Side-chain swaps in a minibinder against sulfiredoxin

The binder covered a mixed surface on sulfiredoxin, the eukaryotic enzyme that repairs overoxidized peroxiredoxins. The site took in a helix near the target's C-terminus, part of a strand, several loops and the N-terminal segment, with aromatic and aliphatic side chains lying beside charged groups and exposed backbone. All structures and outcomes here were predicted by computer, and none was tested in the laboratory.

Target sequence: MTESVDNFSIHGNSSKEVYDVPLSAINRPLPSALERSKVDEMKQKLNDPSHDLDLTPIDVHHVRYKDEDYYFAFGGCHRWAAHKELERPTIRAKLIETPPSVINSYLGASSPFKK

Starting binder, a helical design of 88 residues: SLEKEIKKLLKAAKKEIKKQWKKNGLPYDKKVAEAFYKKFAYVVLYFAPSFEKDDSKAQKEVFLKVMRKVFKKNLKELIAEQKELLNQ

Computed backbone of the complex, before any changes:
Amino acid sequence: MTESVDNFSIHGNSSKEVYDVPLSAINRPLPSALERSKVDEMKQKLNDPSHDLDLTPIDVHHVRYKDEDYYFAFGGCHRWAAHKELERPTIRAKLIETPPSVINSYLGASSPFKK
Amino acid sequence: SLEKEIKKLLKAAKKEIKKQWKKNGLPYDKKVAEAFYKKFAYVVLYFAPSFEKDDSKAQKEVFLKVMRKVFKKNLKELIAEQKELLNQ
Repeated sequence: MTESVDNFSIHGNSSKEVYDVPLSAINRPLPSALERSKVDEMKQKLNDPSHDLDLTPIDVHHVRYKDEDYYFAFGGCHRWAAHKELERPTIRAKLIETPPSVINSYLGASSPFKK
Repeated sequence: SLEKEIKKLLKAAKKEIKKQWKKNGLPYDKKVAEAFYKKFAYVVLYFAPSFEKDDSKAQKEVFLKVMRKVFKKNLKELIAEQKELLNQ
């Protein structure tokens, strides 16, 4: 369940502040095109306390629809894969406030939002 | 660069809209066509910054391929709607 995402502060949506977002809350609707060497490099950085913050936050599109919050990541596939392979609970993300209509246009019939 | 590819994508989209109207024998409706184009361009430009920051050329290619698929599907649907209106 995505209840833990509701406990994060999202008060800086227009400023694109950085948040620790649970991987489980993020939907990734696009296929990933991964380069193994890049994923491995990022995993090494994540496991190195002196370099773990060198990874830039991914962009996460935050959609509010009928009093529910939805989170989508369309890019950042290597950073995502690195976190997922290391079984990390959260990933640093910038939240981008996104209208449901934009998601509808992008995903079409796959969108969870009524057209 | 992704910016350059997006400019090419949007320019090609504008041309393809007119081409499909003509190919399907429809009287060109500039207002409908411009609204469709603006909606597509808005979506492309809304997501582009997230992919500009992506450290993978391959993922940028995925983005462009998906946008072309979205365009083709939505344009086909628009043209079908315009044909139905013409037959009323």

In each round a script made one or two swaps in the template, meaning the best design up to that point, and the variant was compared with that template. Swaps always refer to the binder, and target residues are identified as such.

Round 1. Together, D55N and F63W were expected to reduce affinity. In the starting design, the backbone of loop residue D55 hydrogen-bonded to target K38, and F63 on helix 3 rested against target Y106. The variant could not be placed reliably on the target, so neither the lost charge nor the larger ring could be singled out.

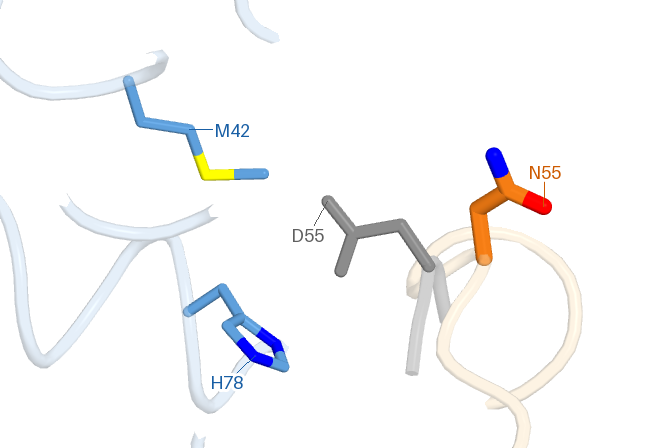
The D55N swap near target M42 and H78, with the old side chain in gray, the new one in orange and target residues in blue. Here and below, any dashes link polar atoms that lie close in one sampled model; the description keeps to bonds found in a majority of the models.

Round 2. Y42F with V43N was also expected to reduce affinity. Both positions lay on helix 2, where Y42 met target V102 and V43 met target Y106. No dependable complex emerged for the variant. Asparagine is polar and a poor helix former, which may have made it a bad neighbour for the target's ring, but it was not tried alone.

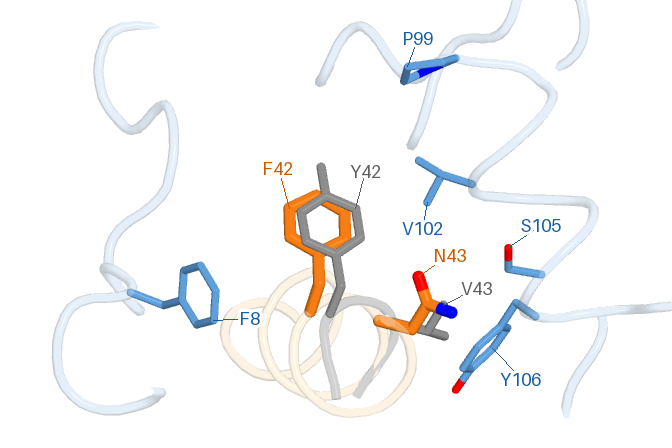
Y42F and V43N, with target F8, P99, V102, S105 and Y106.

Round 3. The swaps D54E and F63Y lowered predicted affinity. D54 had reached from the loop to hydrogen-bond with the backbone of target G76, while F63 lay against target Y106. A longer acid or an added hydroxyl could have disturbed these contacts, but the variant's placement was too uncertain to tell.

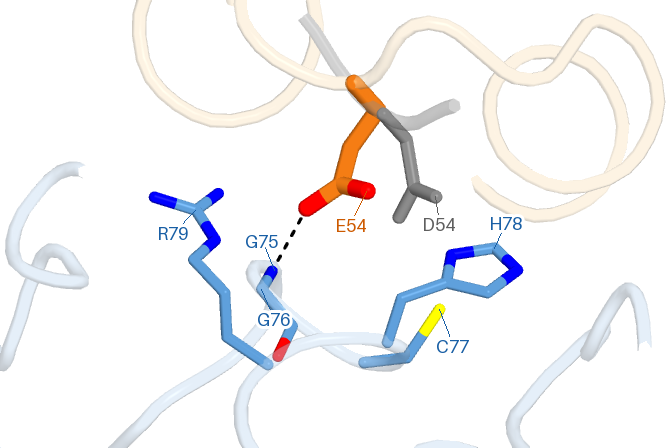
D54E beside the target stretch from G75 to R79.

Round 4. Reduced affinity was expected from P49Q combined with F51Y. On helix 2, P49 had only grazed target D59, whereas F51 nestled among target L30, F74 and G75. That largely nonpolar patch may be unsuited to a hydroxyl, although the paired swap and the lack of a trustworthy bound model left the cause open.

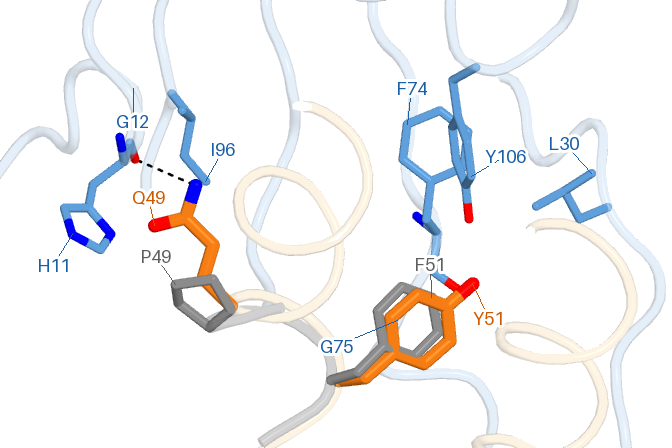
F51Y and P49Q, with target residues including H11, L30, F74 and G75.

Round 5. On its own, Y42F was expected to leave affinity about the same. Phenylalanine kept the contact with target V102, and nearby Y46 of the binder gained a hydrogen bond to target T98. The hydroxyl at position 42 thus seemed dispensable, pointing to V43N as the likelier problem in round 2. The starting design remained the template.

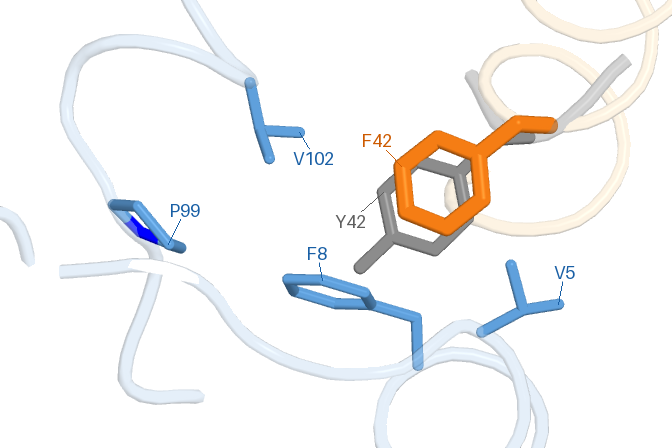
Y42F among target V5, F8, P99 and V102.

Round 6. Y46V and F47L, adjacent on helix 2, were expected to enhance affinity. Y46 had touched target H61, T98, P99 and V102 and hydrogen-bonded to the backbone of target E97; valine instead made a hydrogen bond from its own backbone to target N13. L47 kept the phenylalanine's contacts with target H61, F74, V102 and Y106. Binder V43 shifted from target Y106 to V102, and binder S50 gained a hydrogen bond to target H61. Smaller side chains may have let the helix seat better, though neither swap could take sole credit. Both entered the template.

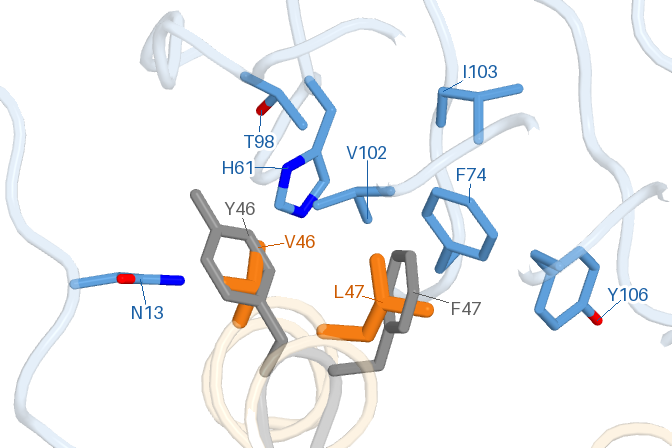
F47L and Y46V, with target residues including N13, H61, F74, V102 and Y106.

Round 7. Predicted affinity hardly moved with L47I and S56D. Isoleucine held on to target F74, V102 and Y106 but not H61. In the loop, S56 had hydrogen-bonded to the backbone of target A33 and touched target E35, while aspartate found no lasting partner. A new salt bridge from binder D55 to target R79 may have offset those losses. Neither swap was kept.

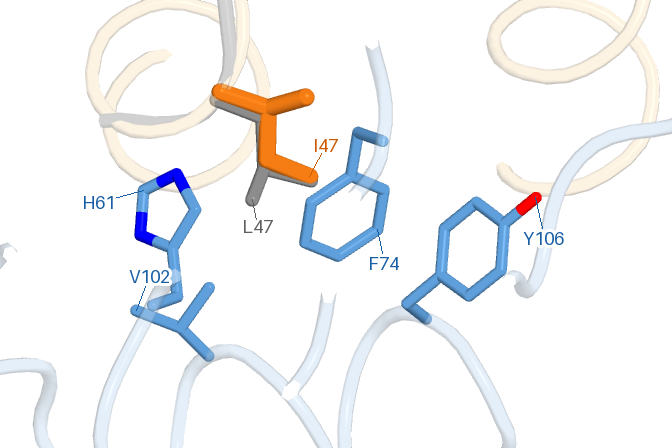
L47I facing target H61, F74, V102 and Y106.

Round 8. Y42K, paired with the reversion L47F, was expected to reduce affinity. Lysine scarcely reached target V102, against which the tyrosine had rested. F47 kept leucine's partners and added target I103, yet binder V43 lost target V102 and binder S50 lost its bond to target H61. Losing the ring at 42, regaining bulk at 47, or both could have unsettled helix 2.

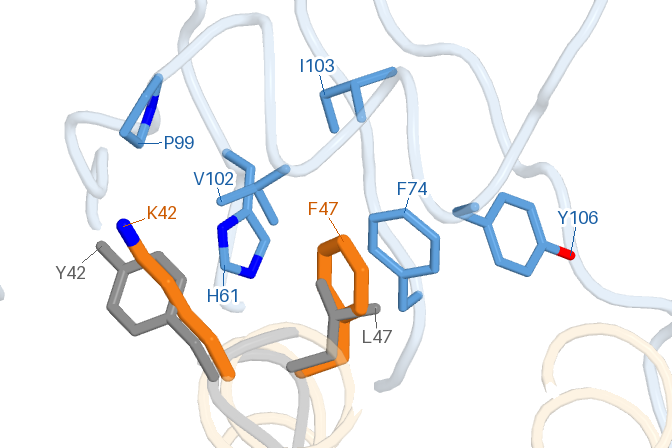
L47F and Y42K, with target H61, F74, P99, V102, I103 and Y106.

Round 9. Enhanced affinity was expected from K39F and L45Y, both on helix 2. K39 had only brushed target S105, whereas phenylalanine lay against target S101 and S105. Position 45 went from touching target V5 and F8 to lying along target F8, S9 and I10. Binder N74 gained a hydrogen bond to target S105, while binder S50 lost its bond to target H61. The broad rings plausibly covered the surface better, but their contributions were not separated. Both swaps were carried forward.

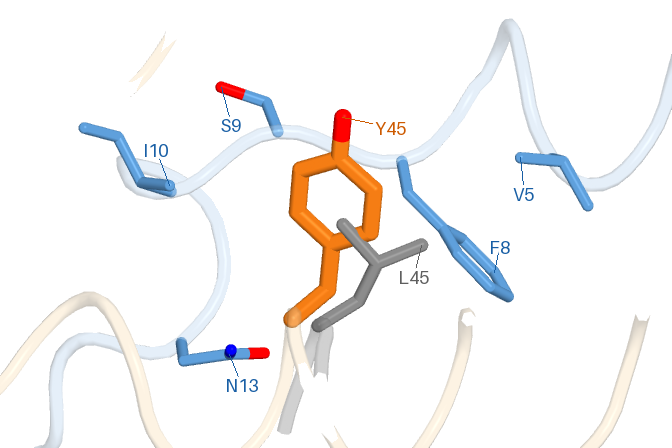
L45Y alongside target V5, F8, S9, I10 and N13.

Round 10. The single loop swap S56E was expected to reduce affinity. Serine's hydrogen bond to the backbone of target A33 gave way to glancing contact with target G76 and R79. Binder F51 lost target L30 and F74, and binder P49 lost target I10, while binder L2 and V46 gained contacts. Since the shorter aspartate was tolerated alongside L47I, glutamate's length may have mattered more than its charge.

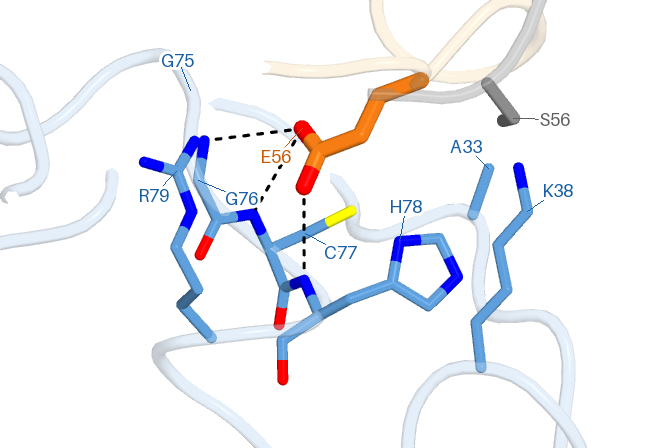
S56E with target A33, K38 and G75 to R79.

Round 11. Y45N and V70F were expected to reduce affinity greatly. Asparagine made no stable contact where tyrosine had covered target F8, S9 and I10. On helix 3, V70 had touched target Y106, but phenylalanine met target S105 instead. The binder shifted on the target, with its A41 and P49 losing target V5 and I10, respectively. A looser hold on the N-terminal segment and crowding at position 70 were both plausible causes.

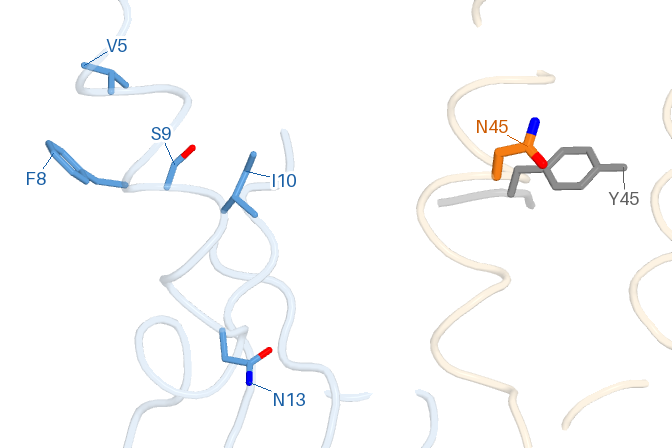
Y45N alongside target V5, F8, S9, I10 and N13.

Round 12. K73R, on helix 3, was expected to enhance affinity greatly. Lysine had only skimmed target G108 and A109, while arginine hydrogen-bonded to the backbone of target S105 and Y106. Binder V62 also gained contact with target L30. Carbonyls at the end of a helix often lack partners, and arginine's guanidinium group can donate to several at once, which probably explained the gain. This variant became the template.

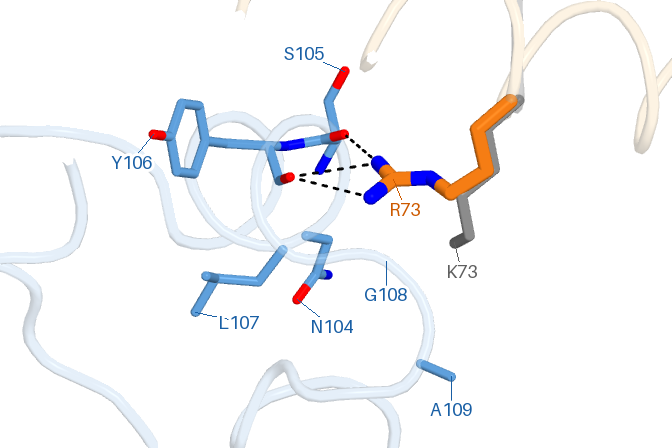
K73R next to the target stretch from N104 to A109.

Round 13. A large drop in predicted affinity followed L47Y. Tyrosine retained leucine's contacts with target H61, F74 and V102, added target Y106 and hydrogen-bonded to the backbone of target V102. However, the backbone of binder K53 lost its bond to target R79, and binder V62 lost target L30. The local contacts did not explain the drop; fitting a bulky, polar-tipped ring here may have strained the wider interface.

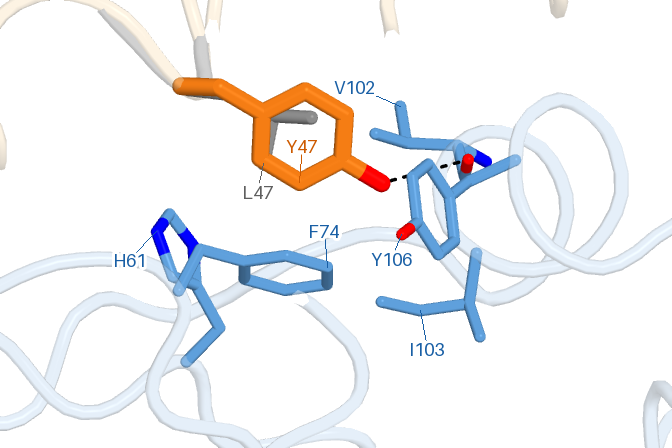
L47Y facing target H61, F74, V102, I103 and Y106.

Round 14. V46E was expected to reduce affinity. Glutamate touched target V102 as valine had, and its backbone hydrogen-bonded to target H61. Binder S56 picked up target A33 and E35, while binder K53 lost its backbone bond to target R79. One possible cost was placing a charge against nonpolar surface without a salt bridge to compensate.

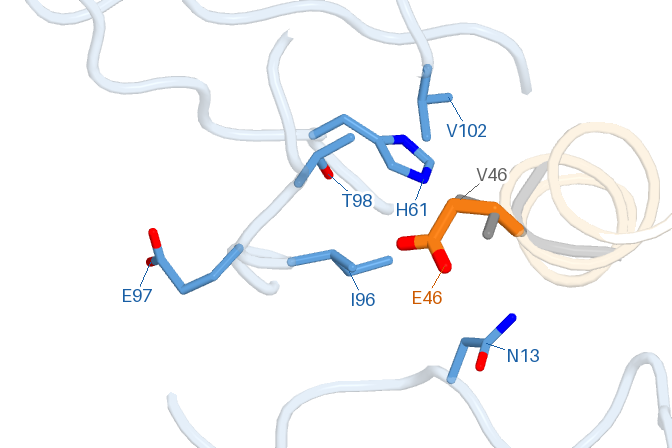
V46E with target N13, H61, I96, E97, T98 and V102.

Round 15. With N74H, affinity was expected to fall sharply. Asparagine on helix 3 had hydrogen-bonded to both the backbone and the side chain of target S105, whereas histidine merely leaned on that residue. Helix 2 gained contacts at positions 42, 43 and 47, but its S50 lost target D59 and its F51 lost target L30. The ring apparently could not reproduce the small amide's bonding geometry.

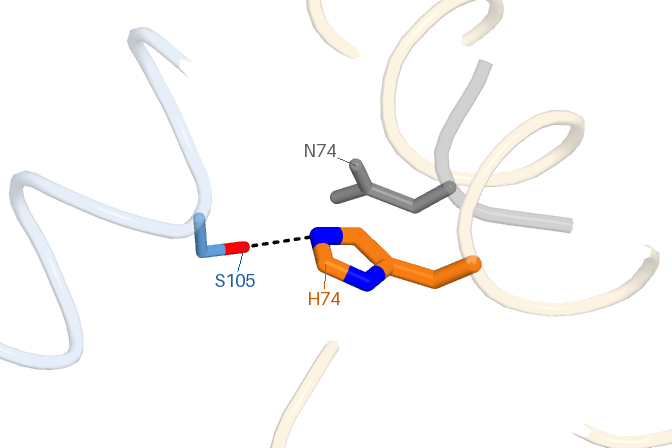
N74H beside target S105.

Round 16. D55Q was expected to reduce affinity by a wide margin. In the template, D55 hydrogen-bonded to the backbone of target G76; glutamine made no persistent contact. Binder L47, S50 and K53 also lost interactions with target H61, D59 and R79, respectively. A short carboxylate suits exposed backbone amides, and it may have anchored the loop and its neighbours.

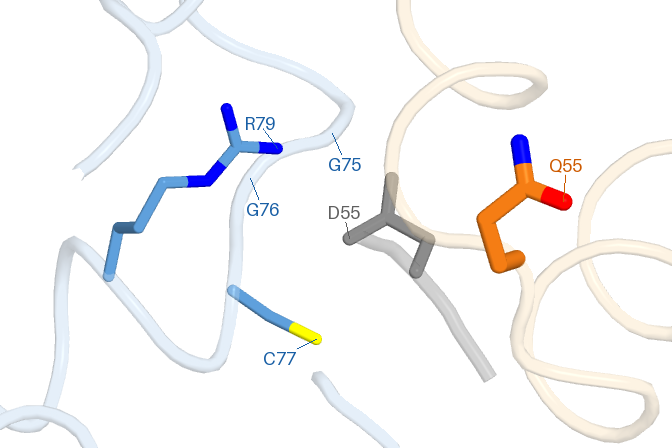
D55Q with target G75, G76, C77 and R79.

Round 17. Much lower affinity was predicted for N74D. Aspartate kept a hydrogen bond to the side chain of target S105 but lost the one to its backbone, and new contacts from binder K38, V43 and E52 did not compensate. Aspartate matches asparagine in size but cannot donate to a carbonyl, suggesting that the amide's donor group was important.

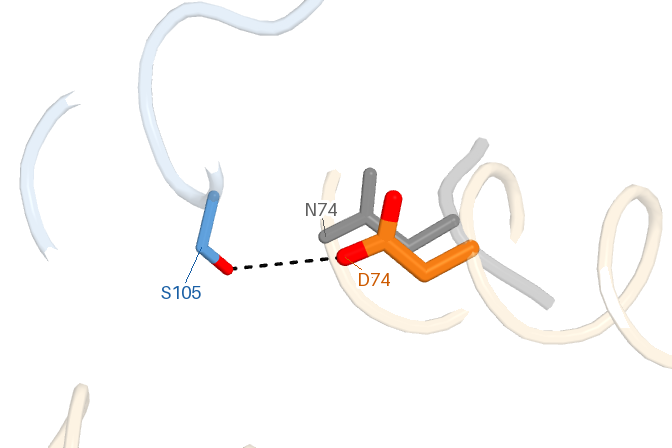
N74D beside target S105.

Round 18. D55H together with V62Y was expected to reduce affinity severely. D55 had bonded to the backbone of target G76, and V62 on helix 3 had fitted against target L30 and P31. The variant yielded no credible bound arrangement. Losing the aspartate may have hurt, as in round 16, but the bulky tyrosine could also have contributed.

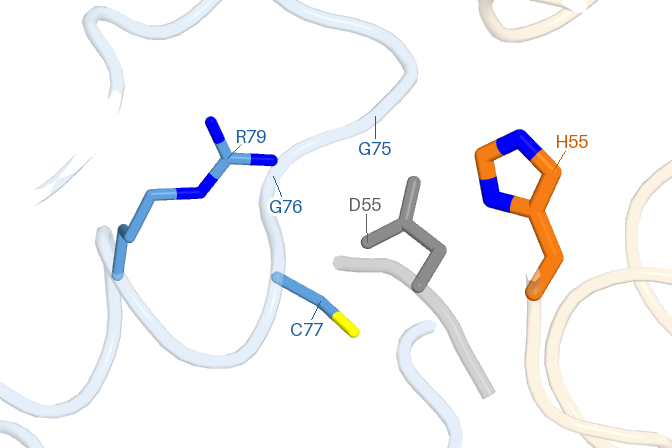
D55H, with the variant superimposed on the template's pose, near target G75, G76, C77 and R79.

The best design overall was the template from round 12, carrying K39F, L45Y, Y46V, F47L and K73R. Its predicted affinity was far above that of the start, and its interface was modelled with confidence.

Final binder sequence: SLEKEIKKLLKAAKKEIKKQWKKNGLPYDKKVAEAFYKFFAYVVYVLAPSFEKDDSKAQKEVFLKVMRKVFKRNLKELIAEQKELLNQ

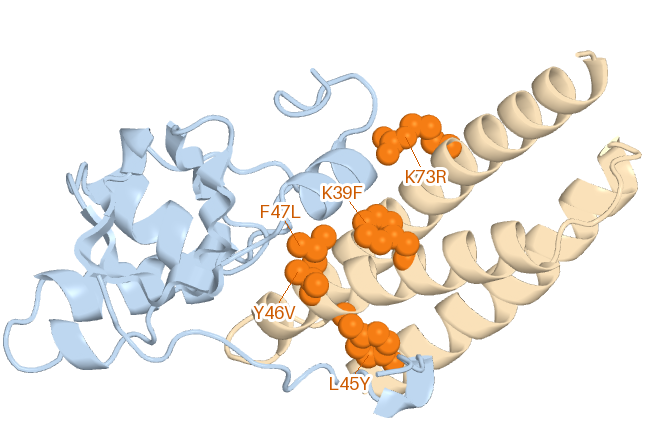
The whole final complex, with the target in pale blue, the binder in pale orange and side chains that differ from the start as orange spheres.

For this target, the predictions favored a hydrophobic centre built on helix 2. Binder Y42, V43, V46 and L47 gathered around target V102, and F51 met target L30 and F74, while V66, M67 and V70 on helix 3 covered target Y106. Either tyrosine or phenylalanine served at 42. Modest aliphatic side chains were favored as a pair at 46 and 47, as were aromatics at 39 and 45, facing target S101 and target F8 to I10, respectively.

Around that centre, the predictions favored polar groups matched to the target's backbone: arginine at 73 and asparagine at 74 near target S105, and aspartate at 55 against target G76. Binder S50, D54 and Q59 supplied further hydrogen bonds. The clearest choices to avoid were tyrosine at 47, glutamate at 46 or 56, glutamine at 55, and histidine or aspartate at 74. Lysine at 42, asparagine at 43 or 45, and larger side chains at 51, 54, 62, 63 or 70 were disfavored only in paired swaps, so those cautions were less certain.